User: The target is a DUF6883 domain-containing protein from bacteria, and the binder is a nanobody.
Target sequence: MPNASEAEVPEAKIVRYLLNPNHRSGKSKAQFFLRHGFRSEEWAKLATALLQHASENEVTRREPTPLGERFVIDGLIALADGSTAMLRVVWFIETGETIARLATAYPVRSKRTTQ
Starting nanobody: EVQLVESGGGQVETGGSLRLSCQASGSFFYDFHMAWFRQRPGKEREFVATIKDYNWRTTYGSSVKGRFTISRDNAKSTVYLQMNSLKPEDTAVYYCYADDDDDDSWGQGTQVTVSS

Modelled complex:
């Protein structure tokens, strides 16, 4: 991911979406992070974990959109409760910009198909 | 899943102004990056302007920068495109676009015609 060390994680993306169990499309994502020890009042802990994830893993795929390009990164993340999960984190670079911004993050399946 | 309805198109003379509106239906308008695209006769749809959901930063296509202004009113679930100093080459169907990082939606478009 270009300029990964300068990637941005807006507070609103964490607080209003990834840690918001009432979000229309983010409920299951929020439930996952909350049950693994992340809290909205400490939103920077999740932001730091997502930035670390981006620095330690390679881009899995790039996806063009009408507004720019998405960078999908799959890799292990250490959660706030000390457990580990395979996390998909999607970053977005708007056309004409060079700095990625967090789009979404959620757990993904490993090779095993049973939950 | 968001429905987008554009309005404000029409005919105007070269040098004139128009203001386009795009009203979104549905919850959570504040989650959307909003944009305007246009399709000129015989050409592919092209980027015009975008406004981010978080810090309200704006970005413009080079052909419209300095002449067009995008803005949003979250209370009304509406995005605007103020078009000034219009030229015949601005004649196009203007489309509203919304993206919430999971899904996207297009409006049906509104015609803008700039006469010489």
């Amino acid at each position: 991911m270009p300029n990964a060390s300068e990637a941005e994680v807006p507070e609103a993306k964490i607080v209003r979406y990834l840690l918001n169990p009432n979000h229309r499309s983010g409920k299951s994502k929020a439930q996952f992070f909350l049950r693994h020890g992340f809290r909205s009042e400490e939103w920077a802990k999740l932001a730091t974990a997502l930035l670390q994830h981006a620095s330690e893993n390679e881009v899995t795929r790039r996806e063009p959109t009408p507004l720019g390009e998405r960078f999908v990164i799959d890799g292990l993340i250490a959660l706030a409760d000390g457990s580990t999960a395979m996390l998909r984190v999607v970053w977005f670079i708007e056309t004409g910009e060079t700095i990625a911004r967090l789009a979404t993050a959620y757990p993904v399946r490993s090779k095993r198909t049973t939950q | 899943e968001v429905q987008l309805v554009e309005s404000g198109g029409g005919q105007v003379e070269t040098g004139g102004s128009l203001r386009l509106s795009c009203q979104a239906s549905g919850s959570f308008f504040y989650d959307f990056h909003m944009a305007w695209f246009r399709q000129r006769p015989g050409k592919e749809r092209e980027f015009v302007a975008t406004i981010k959901d978080y810090n309200w930063r704006t970005t413009y296509g080079s052909s419209v920068k300095g002449r067009f202004t995008i803005s949003r009113d979250n209370a009304k679930s509406t995005v605007y495109l103020q078009m000034n100093s219009l030229k015949p080459e601005d004649t196009a169907v203007y489309y509203c676009y919304a993206d919430d990082d999971d899904d996207d939606s297009w409006g049906q478009g509104t015609q803008v015609t700039v006469s010489s």
Structures and outcomes here are all computed, not measured: the effect of each sequence change is inferred from how a structure prediction model scores the interface. The first step is D101G, in the binder's CDR3. What did D101 do, and how does the glycine fare?

Advisor: D101 forms a salt bridge with the target's K13 and rests against its A103. With G101, predicted binding is improved, so D101G joins the incumbent. The glycine only grazes the target's R70, V90, A103 and T104, and neighboring D102 loses its hydrogen bond to Y17. The gain therefore doesn't come from added contacts. One possible reason is less repulsion within a CDR3 that carries six aspartates in a row.

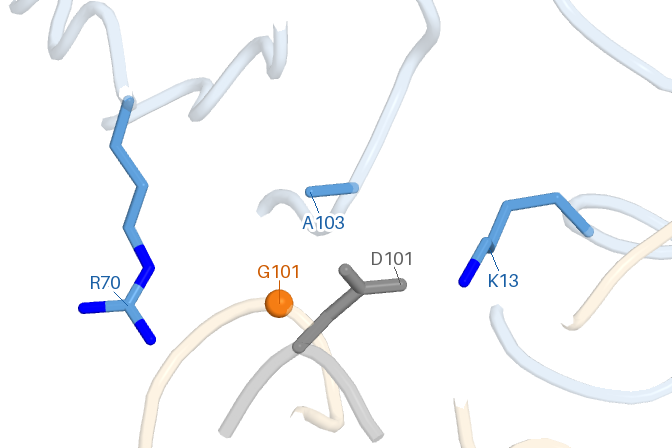
D101G in close-up, with the old side chain gray, the new residue orange and the target's K13, R70 and A103 blue. These views use one predicted model apiece and draw its polar contacts as dashes; the text follows the consensus of the predictions, so the two can differ.

User: Next is a single substitution in CDR1, Y30W. Y30 lies against the target's R16. Does a larger aromatic ring change anything?

Advisor: Predicted binding is unchanged, and the incumbent stays. W30 has no lasting contact with the target, so the touch on R16 appears to contribute little.

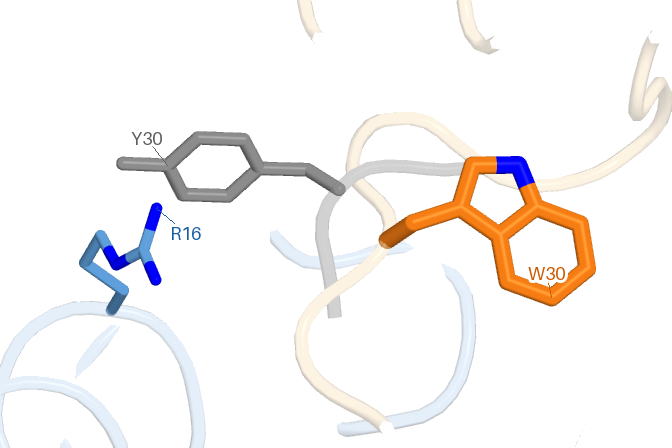
Y30W in close-up, with the target's R16.

User: The next step pairs T50F in CDR2 with D99E in CDR3. T50 only brushes the target's L67 and E94, while D99 forms a salt bridge with R70. What does the pair do?

Advisor: Predicted binding is reduced, and neither substitution is kept. F50 now rests against L67 and E94. E99 gives up R70, hydrogen-bonds to T65 and lies against T65, L67 and F92. A charged side chain is probably a poor match for greasy L67 and F92, though the pair can't be split to prove it.

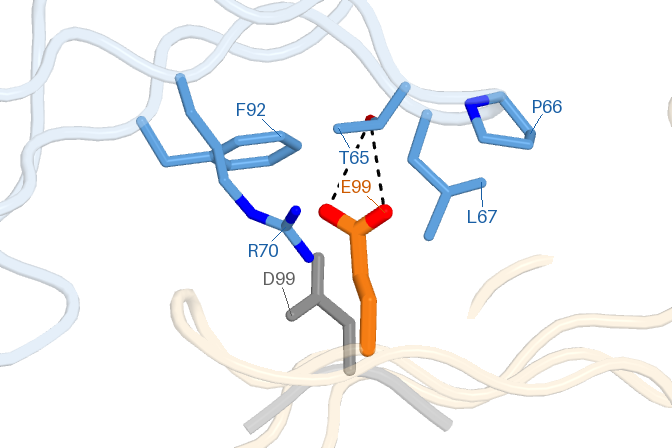
D99E in close-up, with the target's T65, P66, L67, R70 and F92.

User: Now T50G + D53L in CDR2, with D99R in CDR3. In the incumbent, T50 still makes only light contact with L67 and E94, D53 has a salt bridge with K13, and D99 has one with R70. How does reversing the charge at 99 work out?

Advisor: Within this trio, predicted binding is reduced. G50 and L53 make no lasting contacts, so the D53 link to K13 is gone. R99 lies against F92 but sits close to R70, and two positive charges there should repel. The incumbent is retained.

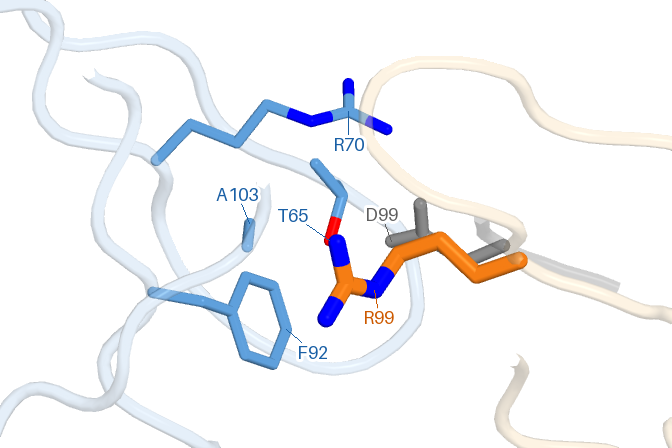
D99R in close-up, with the target's T65, R70, F92 and A103.

User: Next, Y54F in CDR2 + Y97H + D100V in CDR3. Y54 touches the target's P10 and R101, Y97 covers P66 and L67, and D100 skims Y17, S25 and A103. Are those contacts kept?

Advisor: Mostly, yet predicted binding is reduced and the trio is dropped. F54 and H97 touch the same target residues as before, while V100 touches none. R57 gains a salt bridge with E94 and D103 a backbone hydrogen bond to R70, but D31 loses its contacts with H23. These mixed changes don't show which substitution does the harm.

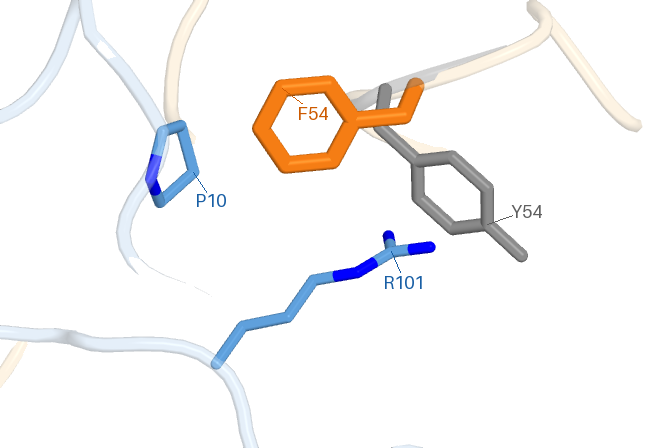
Y54F in close-up, with the old binder laid onto the new pose and the target's P10 and R101 shown.

User: A single substitution again: G26Y, in CDR1. G26 makes only slight contact with the target's R24. Does a large side chain help there?

Advisor: Y26 does settle against R24, but predicted binding is unchanged and the incumbent stands. More contact at this spot seems to add little.

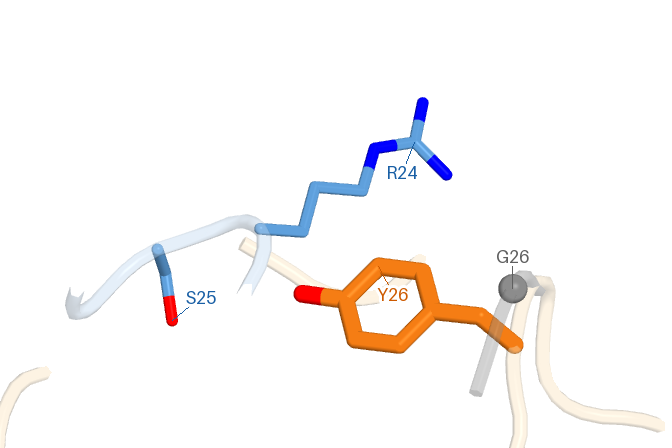
G26Y in close-up, with the old binder laid onto the new pose and the target's R24 and S25 shown.

User: Then G26H + Y30F in CDR1, plus D104S in CDR3. G26 grazes R24, Y30 lies against R16, and D104 lightly touches P66 and R70. What is the result?

Advisor: Predicted binding is again unchanged, so nothing is carried forward. H26 still only grazes R24, F30 keeps R16, and S104 loses its light contacts. D31 also lets go of H23. None of these interactions looks decisive in this setting.

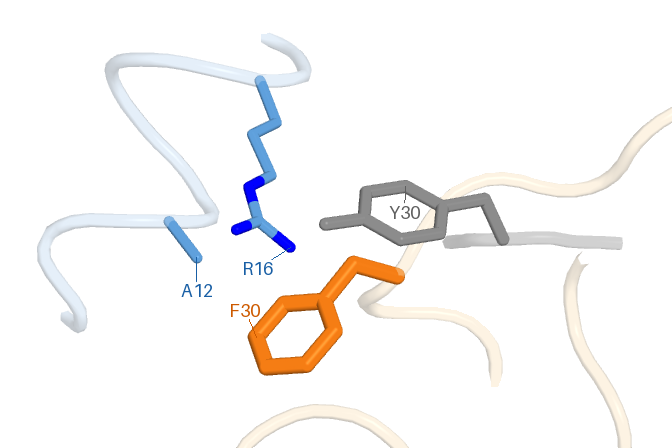
Y30F in close-up, with the target's A12 and R16.

User: The next step is Y54I + G101D. Y54 touches P10 and R101, and G101 has only faint contacts with R70, V90, A103 and T104. Does restoring the aspartate bring back its salt bridge?

Advisor: No, and predicted binding is reduced, so the incumbent keeps Y54 and G101. D101 rests against Y17 rather than pairing with K13, while I54 merely brushes A12 and R16. Returning an acid to an already acidic loop may be part of the cost, in line with the first step, but I54 could also contribute.

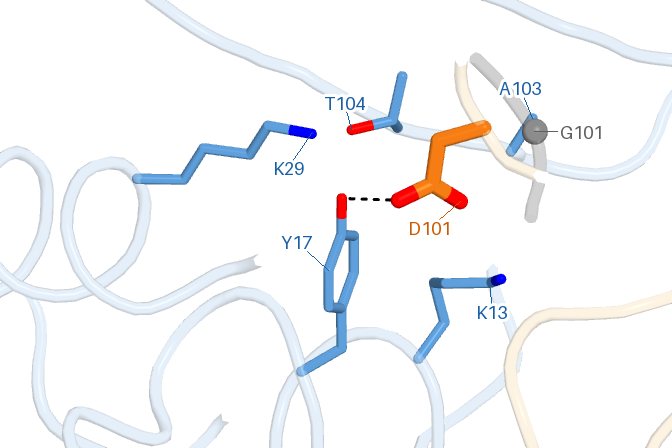
G101D in close-up, with the target's K13, Y17, K29, A103 and T104.

User: Now F28L in CDR1 + K52T in CDR2 + D104P in CDR3. F28 lightly touches R24, K52 forms a salt bridge with E94, and D104 grazes P66 and R70. Can this set do without the lysine?

Advisor: It fares worse: predicted binding is reduced, and all three are discarded. L28 touches nothing lasting, P104 only skims R70, and T52 barely reaches E94. H33 and R57 both pick up contact with E94, R57 through a salt bridge. Still, threonine has no charge to offer E94, which may explain part of the loss.

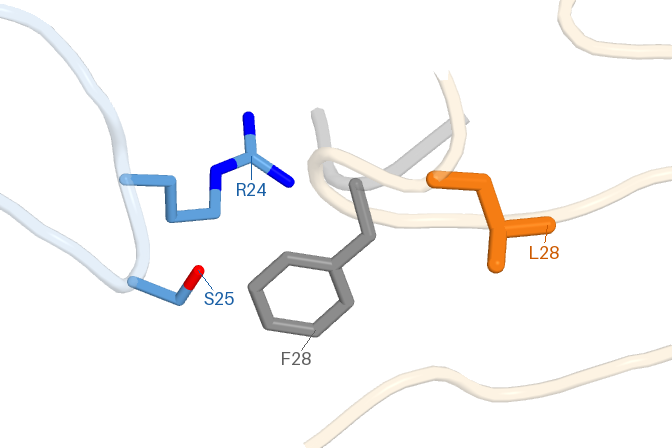
F28L in close-up, with the target's R24 and S25.

User: Next comes H33N in CDR1 + Y97H in CDR3. H33 lies against the target's L67, and Y97 against P66 and L67. What follows?

Advisor: Predicted binding is greatly reduced, and the incumbent is unchanged. The model no longer places the binder reliably, so the new contacts can't be read. Histidine is more polar than tyrosine and may suit P66 and L67 less well, but the pair doesn't separate that from the effect of N33.

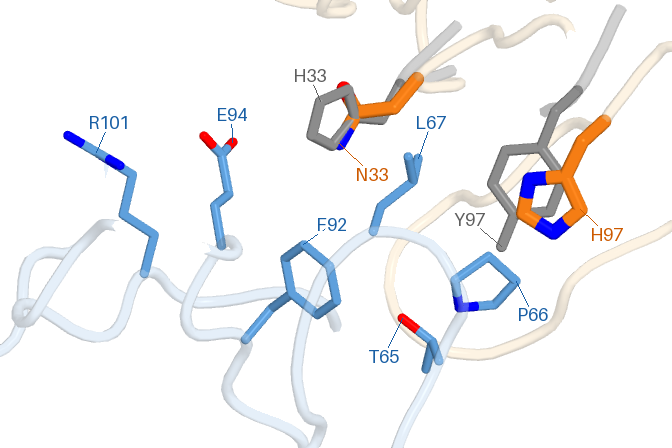
Y97H and H33N in close-up, with the target's T65, P66, L67, F92, E94 and R101.

User: Two more in CDR1: S27R + D31G. S27 grazes R24, while D31 hydrogen-bonds to H23 and rests against it. Is D31 needed?

Advisor: Apparently not here, because predicted binding is unchanged. The incumbent still keeps D31. R27 makes no lasting contact, G31 forms a backbone hydrogen bond to K13, and D102 comes to rest against Y106. Those new contacts may make up for losing H23.

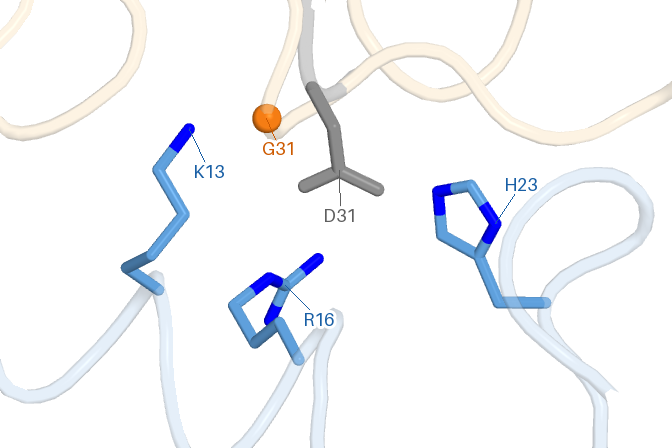
D31G in close-up, with the target's K13, R16 and H23.

User: The next step is S27T + Y54R + D100N. S27 has a slight touch on R24, Y54 lies against P10 and R101, and D100 skims Y17, S25 and A103. How does an arginine at 54 do?

Advisor: In this company, predicted binding is reduced, and the trio is rejected. T27 still just grazes R24, N100 lightly touches K13 and A103, and D31 loses H23. R54 ends up close to the target's R101, where like charges should repel, a likely contributor.

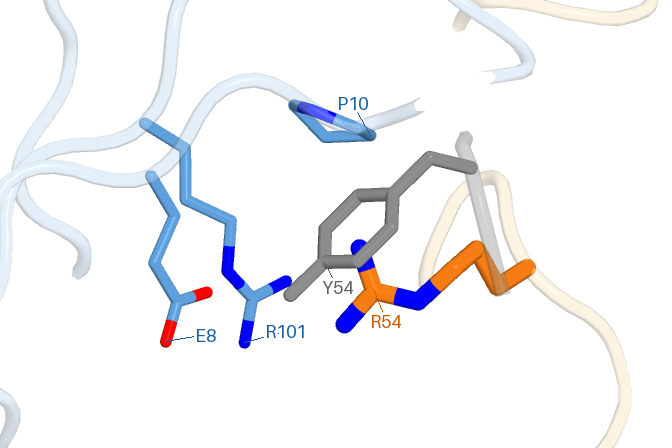
Y54R in close-up, with the target's E8, P10 and R101.

User: Now K52R in CDR2 + D99L in CDR3. K52 has its salt bridge with E94 and D99 its salt bridge with R70. Is trading that second one for a greasy side chain worthwhile?

Advisor: Together, the two give improved predicted binding, and both enter the incumbent. R52 keeps the salt bridge and also rests against E94, as does H33. L99 covers T65, L67 and F92, while the backbones of D100 and D103 hydrogen-bond to R70. Leucine plausibly suits the greasy L67 and F92 better than a charged residue, though R52 may share the credit.

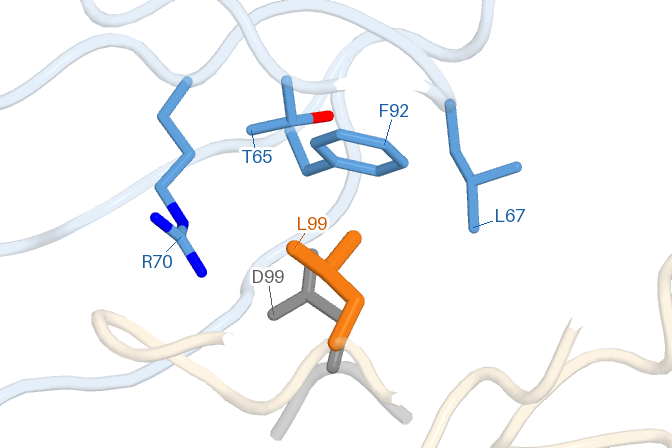
D99L in close-up, with the target's T65, L67, R70 and F92.

User: On that new incumbent, the step is F28G + Y54I + D103E. F28 now rests against H23, Y54 touches P10 and R101 with a hydrogen bond to R101, and D103 has its backbone hydrogen bond to R70. What changes?

Advisor: Predicted binding is reduced, so none is adopted. G28 only brushes R24, and E103 keeps the backbone bond. H33 gains a hydrogen bond to E94. I54 holds on to P10 but loses R101; isoleucine has neither the ring nor the hydroxyl of tyrosine, which may account for some of the drop.

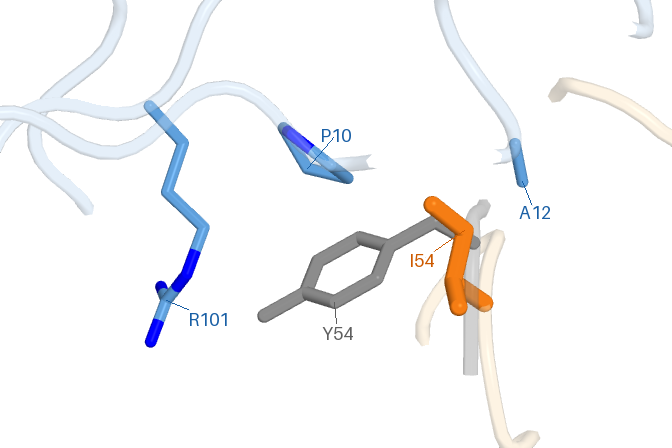
Y54I in close-up, with the target's P10, A12 and R101.

User: Staying in CDR3, D100N + D102E. D100 bonds to R70 through its backbone, and D102 lies against T104 and hydrogen-bonds to Y106. Does a longer acid at 102 matter?

Advisor: Predicted binding is improved with this pair, and both substitutions are carried forward. N100 keeps its backbone bond. E102 forms a salt bridge with K29 and rests against Y106, while H33 moves from L67 and E94 to F92. The new charge pairing with K29 is a reasonable explanation, but N100 also removes a negative charge from the loop, and the two effects aren't separated.

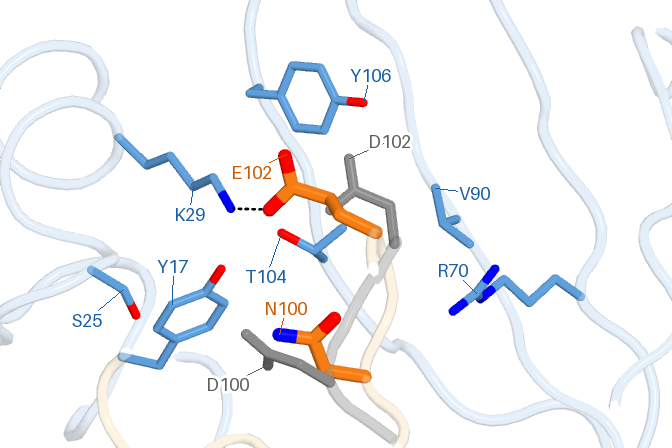
D102E and D100N in close-up, with the target's Y17, S25, K29, R70, V90, T104 and Y106.

User: Next, F28G + H33D in CDR1, with D104E in CDR3. F28 lies against R24, H33 against F92, and D104 grazes R70. Where does the new acid at 33 go?

Advisor: D33 forms a salt bridge with the target's R101, and predicted binding is improved. All three become part of the incumbent. G28 touches nothing lasting, and E104 skims P66 and R70. Y30 now rests against R24 and D31 hydrogen-bonds to Y17, though R52 no longer lies against E94. Opposite charges at D33 and R101 probably help, with the other two substitutions' shares unknown.

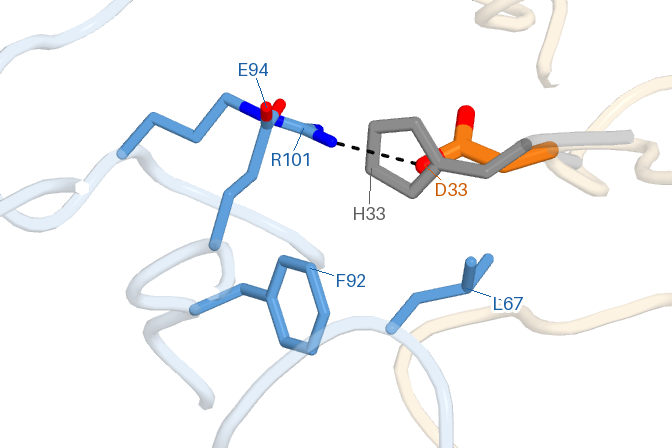
H33D in close-up, with the target's L67, F92, E94 and R101.

User: Then Y30D in CDR1 + D53A in CDR2. Y30 hydrogen-bonds to R24 and rests against it, and D53 holds K13 by a salt bridge. Is K13 left without a partner?

Advisor: No: D31 takes over the salt bridge with K13, giving up hydrogen bonds to Y17 and S25. Predicted binding is improved, and both substitutions are kept. D30 hydrogen-bonds to H23 and lies against it, A53 has no lasting contact, R52 reaches R101, and Y54 shifts from P10 to A12. Keeping an acid on K13 may be why losing D53 is tolerated.

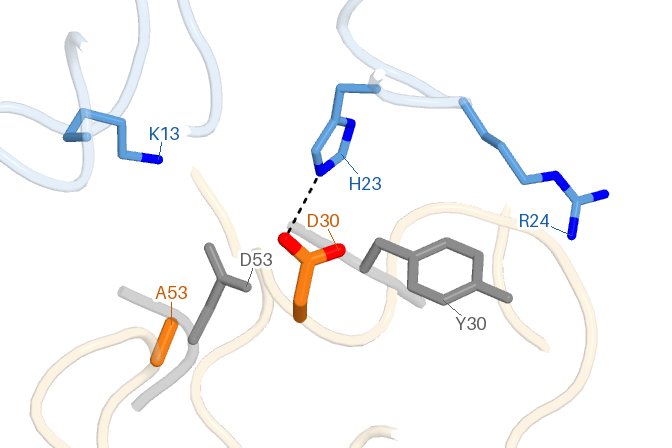
Y30D and D53A in close-up, with the target's K13, H23 and R24.

User: The following step is R57K in CDR2 + G101D + D103E in CDR3. R57 has a salt bridge with E97, while G101 and D103 each hydrogen-bond to R70 through the backbone. Does D101 work in this newer setting?

Advisor: It does regain its salt bridge with K13 and lies against Y17, A103 and T104, yet predicted binding is greatly reduced. The incumbent is kept. K57 holds E97, but the backbone bonds to R70 from 101 and 103 are both gone. D30 loses H23 and D31 loses K13, although S27, D31 and E102 gain hydrogen bonds to R24, H23 and Y17. Losing the grip on R70 is a likely factor.

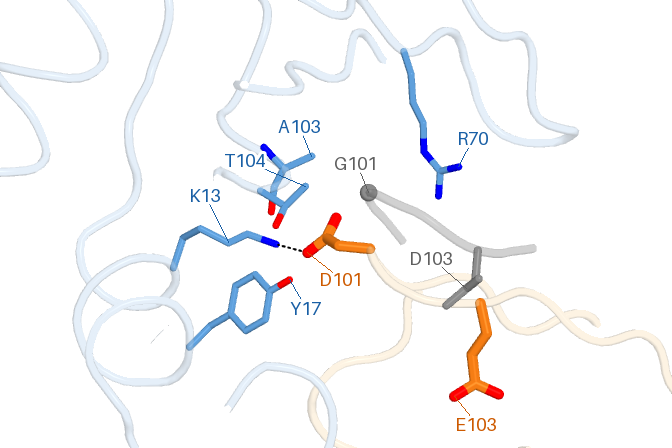
G101D and D103E in close-up, with the target's K13, Y17, R70, A103 and T104.

User: Now two tryptophans, D30W + Y54W. D30 hydrogen-bonds to H23 and rests against it, and Y54 covers A12, K13 and R16. Do the bigger rings hold those places?

Advisor: They do, but predicted binding is greatly reduced and both are turned down. W30 keeps H23 and adds Y17, and W54 touches the same three residues as Y54. D31 loses Y17 and R52 loses R101. Those losses seem too small to explain so large a drop.

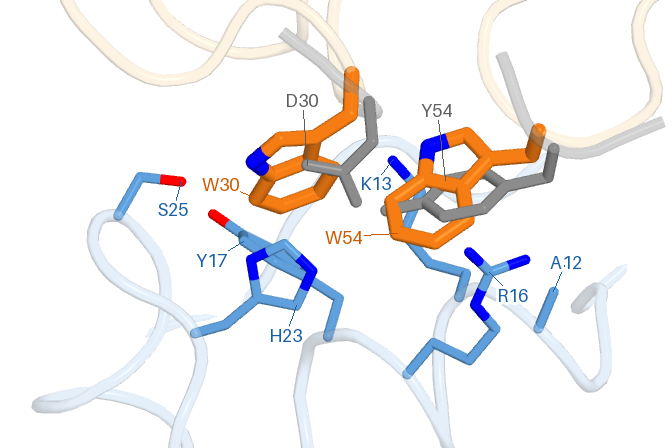
Y54W and D30W in close-up, with the target's A12, K13, R16, Y17, H23 and S25.

User: Which design is the overall best, and what does it look like?

Advisor: It is the incumbent set by Y30D + D53A, and its predicted binding is far better than the starting design's. It also carries D101G, K52R, D99L, D100N, D102E, F28G, H33D and D104E.
Final nanobody: EVQLVESGGGQVETGGSLRLSCQASGSGFDDFDMAWFRQRPGKEREFVATIRAYNWRTTYGSSVKGRFTISRDNAKSTVYLQMNSLKPEDTAVYYCYALNGEDESWGQGTQVTVSS

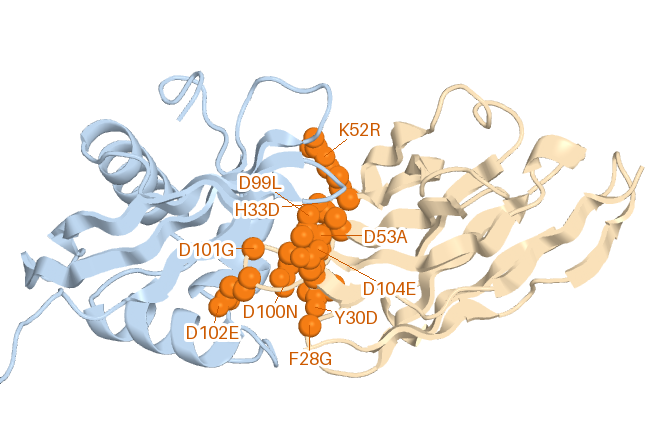
The whole final complex, with the target pale blue, the binder pale orange and the side chains that differ from the start shown as orange spheres.

User: What, then, does this target want from a binder?

Advisor: The predictions favor a greasy center ringed by matched charges. At the center, A35, F37, F47, Y97, L99 and W106 cover the target's P66 and L67, with L99 also reaching T65 and F92. Position 99 does best with leucine; glutamate and arginine both appear in losing sets. Y97 is best left alone, since histidine there loses twice, though never on its own.

Around that center, the target's positive residues call for acids: D31 for K13, E102 for K29 and D33 for R101. Its negative residues call for bases, with R52 on E94 and R57 on E97. An arginine at 99 or 54 falls near a target arginine and is best avoided.

R70 is held by the backbones of N100, G101 and D103. Glycine at 101 is the best-supported choice: it helps when changed alone, and both sets that restore aspartate lose, even when the salt bridge with K13 returns. More contacts don't guarantee a better prediction.

Y54 should stay, as phenylalanine, isoleucine, arginine and tryptophan all occur in losing sets, though always with other changes. Position 26 looks tolerant and offers little to gain.